# Improving a Nanobody Against Acylphosphatase, One Change at a Time

The target is an acylphosphatase from Oligoflexus; the sequence shown may be one domain of it.

Target sequence: MGKVAKRYYFKGRVQGVGFRYHTHSIAAAFPVQGFVQNLPDGRVEMHAEGEEEVLAALVEAIQDRFTGYIHSYEVQDVTALQLKGFEIRR

Starting nanobody: QVQLQESGGGLVQPGGSLRLSCAASGTTLSIGTVGWYRQAPGKERELVASIIGKRLKKYAESVEGRFTISRDNVKNTLYLQMNSLKPEDTAMYYCRDGLSDSWGQGTQVTVSS

Folding the sequences together gives this model.
């Protein structure tokens, strides 16, 4: 199966710039599930489930779309939630 | 609304080569997932090759090493280079953009001696 779950925490000018909307649009075209959500501390959290190399390709696409906005991000391996889609959470 | 047009199929001898093209119109091919599928008579449609994101390529085991998927973003076109063709590759071939929920007419590939 090869499916993993990861949680990403994006830092930078990532809130108030359409980040969640465009990340959702990009992710819809990948074979992944998850969500994207603003955090109170100014970061954006993304939970993504899929093949590890597919998740890497997704993050590359997000970084390319937001060149100059993302200063850094952290990634953690997490337990899969077995989500069925990719959604925007508040 | 994206429309996809497959071409490049035909009759070829075993061991031969064909290059399929998938021209997109109405909008650009997805940045996410694009791919080629095939359906032989009496069988279900199966994934042959895909590009995921910028450069991740995946192939069905039965075609790995013989087929090459590529895309030309300037021409808004997806390609499938098929080498060392076998009778088992005979099928209708379809391209698909991961955001599209429709199939085109396809292009027939027939490998026969």
């Amino acid at each position: 199966m090869g499916k993993v779950a990861k949680r990403y925490y994006f830092k930078g000018r990532v809130q108030g710039v359409g980040f969640r909307y465009h990340t959702h649009s990009i992710a819809a075209a990948f074979p992944v599930q998850g969500f994207v959500q603003n955090l109170p501390d100014g970061r954006v959290e993304m939970h993504a489930e899929g093949e590890e190399e597919v998740l890497a390709a997704l993050v590359e696409a997000i970084q390319d779309r937001f060149t100059g906005y993302i200063h850094s991000y952290e990634v953690q391996d997490v337990t899969a939630l077995q989500l069925k889609g990719f959604e925007i959470r508040r | 609304q994206v429309q996809l047009q497959e071409s490049g199929g035909g009759l070829v001898q075993p061991g031969g080569s064909l290059r399929l093209s998938c021209a997109a119109s109405g909008t650009t091919l997805s940045i996410g997932t694009v791919g080629w599928y095939r359906q032989a008579p009496g069988k279900e449609r199966e994934l042959v090759a895909s590009i995921i994101g910028k450069r991740l390529k995946k192939y069905a085991e039965s075609v790995e090493g013989r087929f090459t998927i590529s895309r030309d973003n300037v021409k808004n076109t997806l390609y499938l280079q098929m080498n060392s063709l076998k009778p088992e590759d005979t099928a209708m071939y379809y391209c698909r953009d991961g955001l599209s929920d429709s199939w085109g007419q396809g292009t027939q590939v027939t490998v026969s001696s």

Both the structures and the effects of the changes described here were computed from models of the interface; nothing was measured by experiment. Residues are numbered sequentially along each chain, not by an antibody scheme.

## Step 1: G32K

The first change replaced Gly32, in the nanobody's CDR1, with lysine. It is predicted to impair binding, so the starting design remained the reference. Gly32 made only slight contact with the target's Ala29 and Phe30. With Lys32 the model did not settle on a reliable placement, so no new contacts can be read from it. The likely problem is size: glycine has no side chain, and lysine adds a long one where the loop runs close to the target.

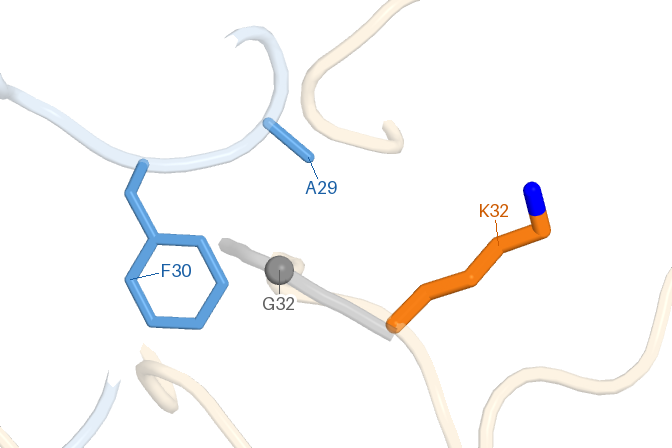
G32K in CDR1, with the old side chain in gray, the new one in orange and the target's Ala29 and Phe30 in blue. Each close-up shows one of several predicted models, with close polar atoms joined by dashes; the text goes by what most predictions agree on, which may be fewer bonds.

## Step 2: I31M

Next door in CDR1, Ile31 was changed to methionine. Computed binding went down, and the reference was kept. Ile31 had only grazed the target's Phe30, and the model with Met31 gave no dependable arrangement to compare. Both side chains are hydrophobic and similar in size, so the contacts do not explain the loss.

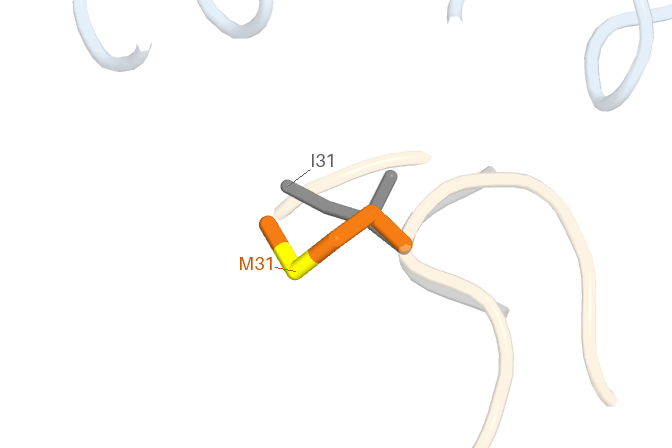
I31M in CDR1; no target residue lies close enough to be drawn.

## Step 3: T33M

Thr33, also in CDR1, was replaced by methionine. The change is computed to be favorable, and the design carrying Met33 became the new reference. Thr33 had joined the target's Ala29 through a backbone-to-backbone hydrogen bond, and its side chain had made another to the backbone of Ala29. Met33 kept the first bond, gave up the second and packed against Pro31 instead. Nearby, the nanobody's Ile31 gained contact with the target's Ile26. The gain probably reflects a larger, hydrophobic side chain meeting a nonpolar surface.

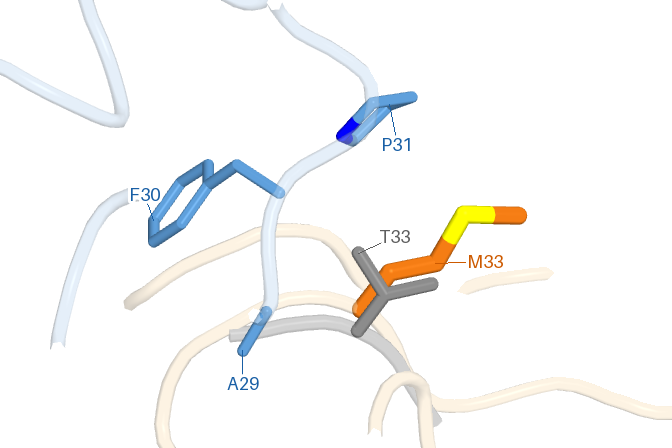
T33M in CDR1, with the target's Ala29, Phe30 and Pro31.

## Step 4: G32N

Position 32 was then changed from glycine to asparagine. The predicted effect is strongly negative, and the reference did not change. Gly32 still had only its light contact with the target's Ala29 and Phe30, and Asn32 produced no trustworthy pose. Asparagine is much smaller than lysine and carries no charge, yet it too adds a side chain, which again suggests that there is little room here.

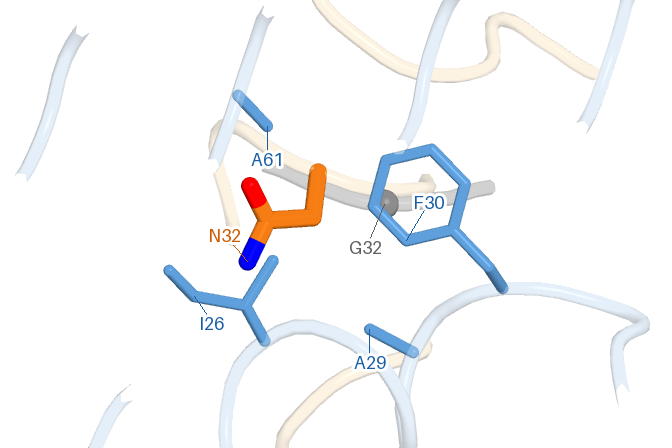
G32N in CDR1, with the target's Ile26, Ala29, Phe30 and Ala61.

## Step 5: L56R

In CDR2, Leu56 was changed to arginine. This is predicted to impair binding severely, and leucine was retained. Leu56 had packed against the target's Glu53 and Val54. Arg56 instead lay against Ala56 and Ala57 and formed a salt bridge with Glu60, while the whole binder shifted. Arg55 gained a salt bridge with Asp64, but Ile52 lost Phe30, Ile31 lost Ile26, and the backbone hydrogen bond to Ala29 passed from Met33 to Gly32. The new charge pairing apparently did not repay the loss of leucine's hydrophobic contact and the earlier fit.

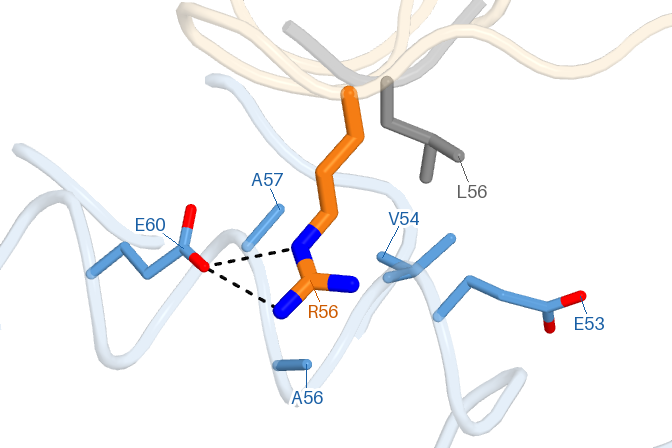
L56R in CDR2, with the target's Glu53, Val54, Ala56, Ala57 and Glu60.

## Step 6: L56G

The same leucine was next replaced by glycine. Predicted affinity decreased greatly, and the reference stayed as it was. Glycine has no side chain with which to replace leucine's packing on the target's Glu53 and Val54, and the model found no reliable pose. The loss of that hydrophobic contact is the probable cause.

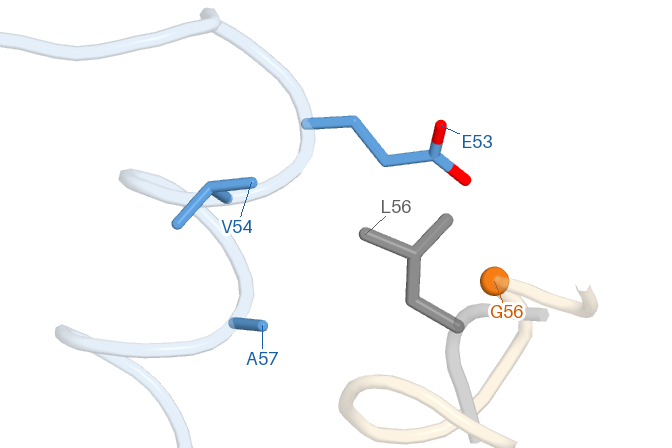
L56G in CDR2, with the target's Glu53, Val54 and Ala57.

## Step 7: K54H

Lys54, in CDR2, was changed to histidine. The change is computed to be highly unfavorable, and lysine was kept. Lys54 had packed on the target's Glu60 and formed a salt bridge with Asp64. No settled arrangement emerged for His54. Histidine is shorter and is mostly uncharged at neutral pH, so it is probably a poor substitute beside two acidic residues.

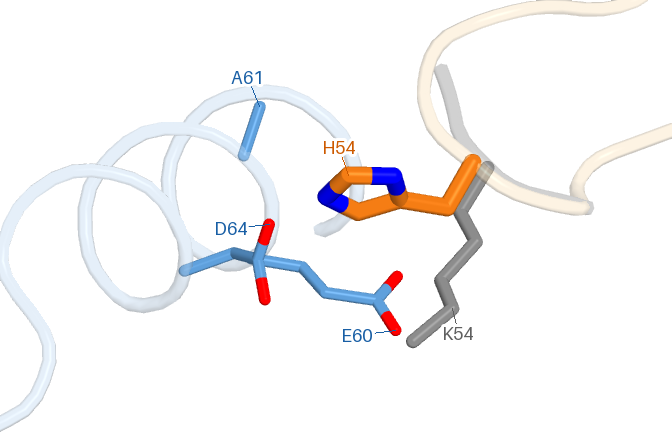
K54H in CDR2, with the target's Glu60, Ala61 and Asp64.

## Step 8: L56F

Position 56 was tried once more, this time with phenylalanine in place of leucine. Computed binding went down sharply, leaving the reference in place. Phenylalanine is hydrophobic, as leucine is, but it is larger and has a rigid ring. The model gave no confident substitute for leucine's packing on the target's Glu53 and Val54. Size and shape seem to matter here as well as hydrophobicity.

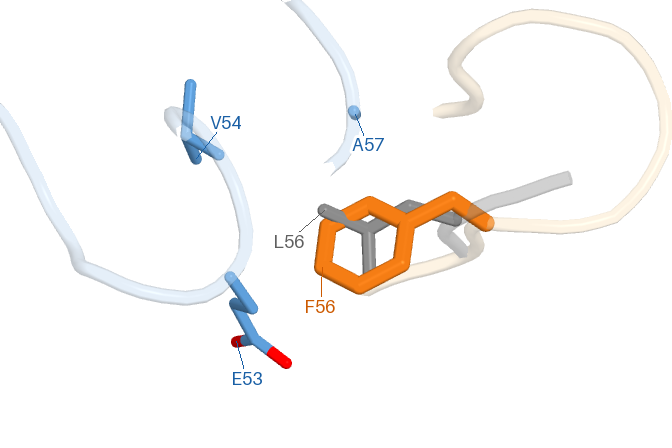
L56F in CDR2, laid onto the earlier design's pose, with the target's Glu53, Val54 and Ala57.

## Step 9: G98K

In CDR3, Gly98 was replaced by lysine. The predicted effect is positive, and Lys98 was carried forward in a new reference. Gly98 had only brushed the target's Ala28 and Ala29. The lysine side chain formed a hydrogen bond to the backbone of Ala28 and packed against Ala29, Phe30 and Pro31. A long side chain that offers both a polar end and a nonpolar stretch likely accounts for the improvement.

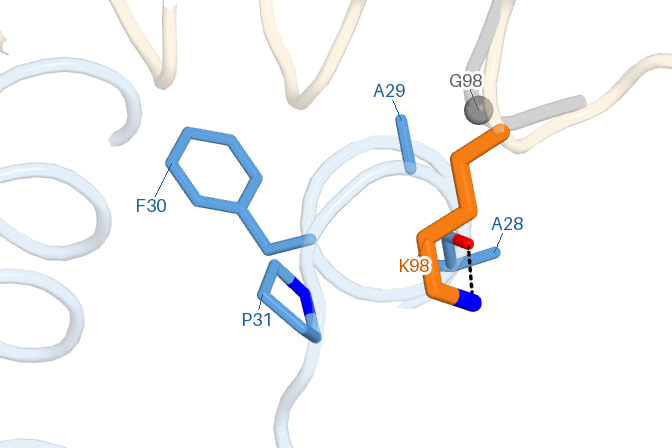
G98K in CDR3, with the target's Ala28, Ala29, Phe30 and Pro31.

## Step 10: G32F

Gly32 was changed to phenylalanine. This is predicted to impair binding by a wide margin, so glycine stayed. Its slight contact with the target's Ala29 and Phe30 gave way to no dependable pose. An aromatic ring could in principle suit a nonpolar neighborhood, but its bulk is probably too much at this position.

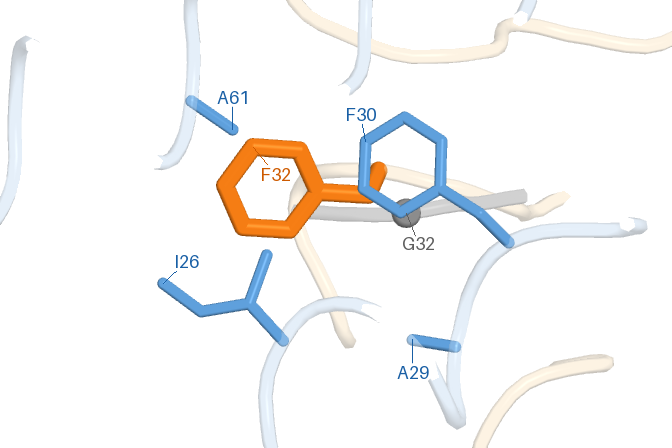
G32F in CDR1, laid onto the earlier design's pose, with the target's Ile26, Ala29, Phe30 and Ala61.

## Step 11: K58R

Lys58, at the far end of CDR2, was changed to arginine. Computed binding was essentially unchanged, and the reference kept its lysine. Both side chains formed salt bridges with the target's Glu51 and Glu53. The shared positive charge plausibly explains why the two are interchangeable in the model.

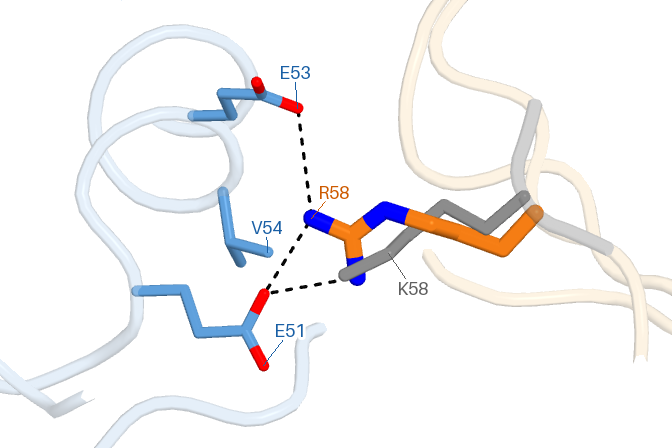
K58R in CDR2, with the target's Glu51, Glu53 and Val54.

## Step 12: L99K

Leu99, beside Lys98 in CDR3, was also changed to lysine. Predicted affinity decreased greatly, and the change was not kept. Leu99 had packed on the target's Ala28 and Ala29. Lys99 held on to Ala29 and gained a hydrogen bond to Ser25, but contact with Ala28 was lost, as was Lys54's packing on Glu60. A charged side chain is probably a poor match for a spot lined by alanines.

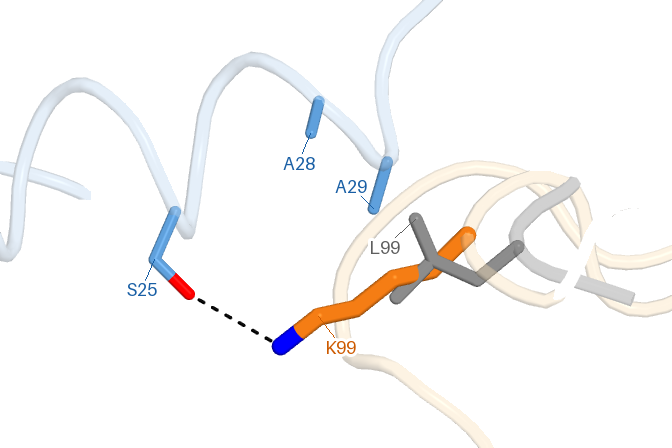
L99K in CDR3, with the target's Ser25, Ala28 and Ala29.

## Step 13: I31F

Ile31 was changed to phenylalanine. The change is computed to be unfavorable, and isoleucine remained. In the reference, Ile31 lightly touched the target's Phe30 and Ala61; Phe31 kept only the touch on Phe30. Elsewhere, Lys54 no longer packed on Glu60. These small differences may contribute, but they do not clearly account for the result.

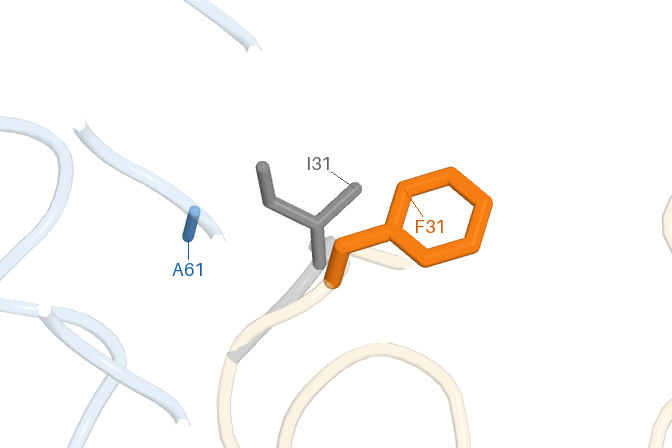
I31F in CDR1, with the target's Ala61.

## Step 14: M33W

Met33, introduced earlier, was replaced by tryptophan. The predicted effect is strongly negative, and methionine was kept. Trp33 preserved the backbone hydrogen bond to the target's Ala29 but lost the packing on Pro31. Lys98 also lost contact with Phe30 and Pro31, and Leu99 with Ala28. Tryptophan's bulk probably disturbs the neighboring CDR3 contacts.

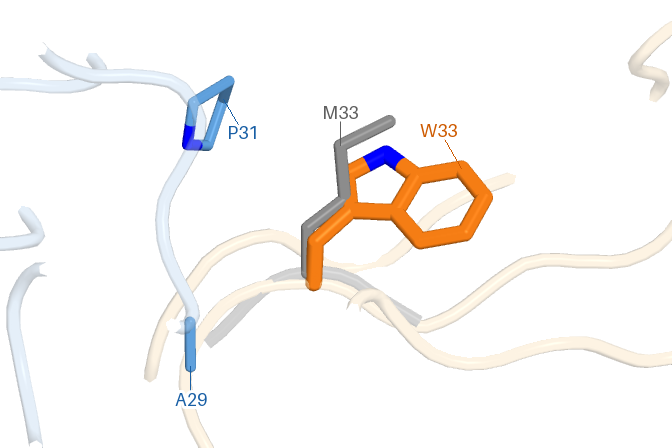
M33W in CDR1, with the target's Ala29 and Pro31.

## Step 15: G32H

Gly32 was changed to histidine. It is predicted to impair binding badly, and the reference was unchanged. Once more the glycine's faint contact with the target's Ala29 and Phe30 was replaced by no reliable placement. The added side chain is again the likeliest culprit.

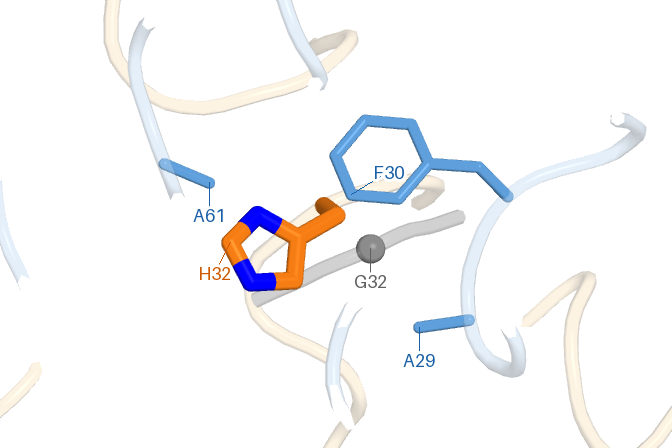
G32H in CDR1, with the target's Ala29, Phe30 and Ala61.

## Step 16: S30D

Ser30, in CDR1, was changed to aspartate. Computed binding went up, and Asp30 entered the reference. The contacts do not explain why. Ser30 had just touched the target's Ala29, whereas Asp30 made no lasting contact at all. Meanwhile, Lys98 lost its hydrogen bond to the backbone of Ala28 and its packing on Pro31, and Leu99 lost Ala28.

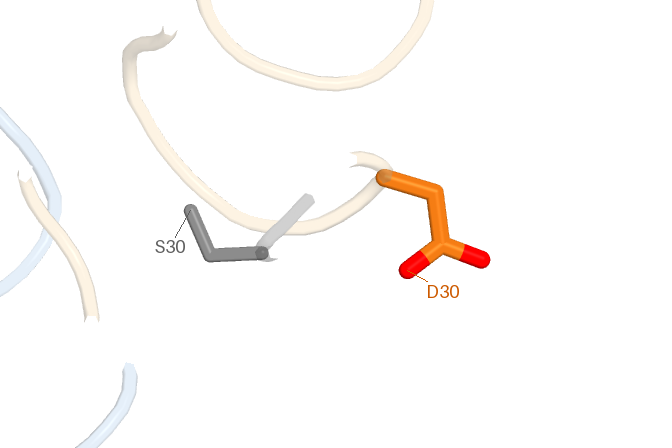
S30D in CDR1, with the old binder laid onto the new pose; no target residue lies close enough to be drawn.

## Step 17: G53F

Gly53, in CDR2, was replaced by phenylalanine. The change is computed to be very unfavorable, and glycine was retained. Gly53 had barely met the target's Phe30, while Phe53 packed on Phe30, Glu60 and Ala61. Lys54 gained a salt bridge with Glu60, but Arg55 lost its own with that residue, and Ile52 lost its packing on Val54. The bulky ring probably gained contact at its neighbors' expense.

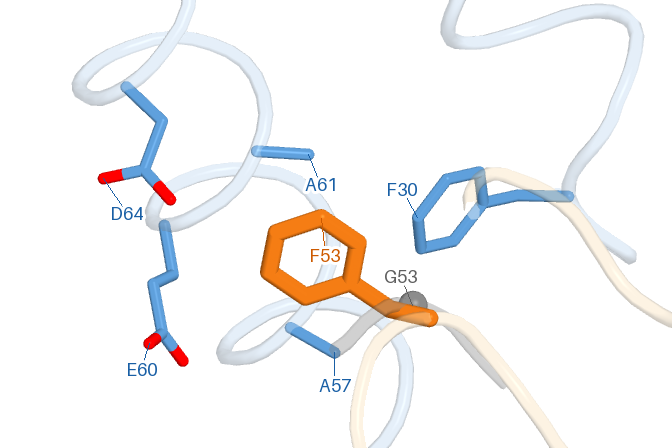
G53F in CDR2, with the target's Phe30, Ala57, Glu60, Ala61 and Asp64.

## The Final Design

The best design overall carries T33M + G98K + S30D, and its predicted binding is far better than that of the starting nanobody.

Final nanobody: QVQLQESGGGLVQPGGSLRLSCAASGTTLDIGMVGWYRQAPGKERELVASIIGKRLKKYAESVEGRFTISRDNVKNTLYLQMNSLKPEDTAMYYCRDKLSDSWGQGTQVTVSS

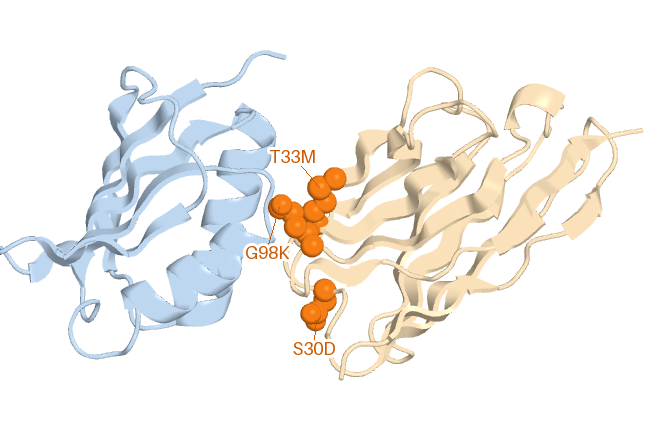
The whole final complex, with the target in pale blue, the nanobody in pale orange and the side chains that differ from the start as orange spheres.

## What This Target Wants from a Binder

The predictions favor a binder that pairs hydrophobic side chains with the target's nonpolar surface and basic ones with its acidic residues. In CDR2, Leu56 packs on Glu53 and Val54, and arginine, glycine and phenylalanine all fared far worse there: a mid-sized aliphatic side chain is favored. Ile52 packs on Phe30, Pro31 and Val54, though it was never varied.

Positive charge suits the rest of CDR2. Lys58 faces Glu51 and Glu53, where arginine did equally well. Lys54 meets Glu60 and Asp64, and histidine was a poor replacement. Arg55 pairs with Glu60 but was not tested.

In CDR1, methionine at position 33 was favored over both threonine and tryptophan, which points to a hydrophobic side chain of moderate bulk. Isoleucine at 31 outdid methionine and phenylalanine, for reasons that remain unclear. Aspartate at 30 was favored over serine, also without an explanation from its contacts.

In CDR3, Lys98 adds useful reach toward Ala29 and Phe30, whereas Leu99, against Ala29, should stay hydrophobic rather than become lysine.

The predictions also advise against filling the glycine positions indiscriminately. Every side chain tried at 32 was unfavorable, as was phenylalanine at 53, yet lysine at 98 helped. New contacts are worth having only if the existing ones survive them.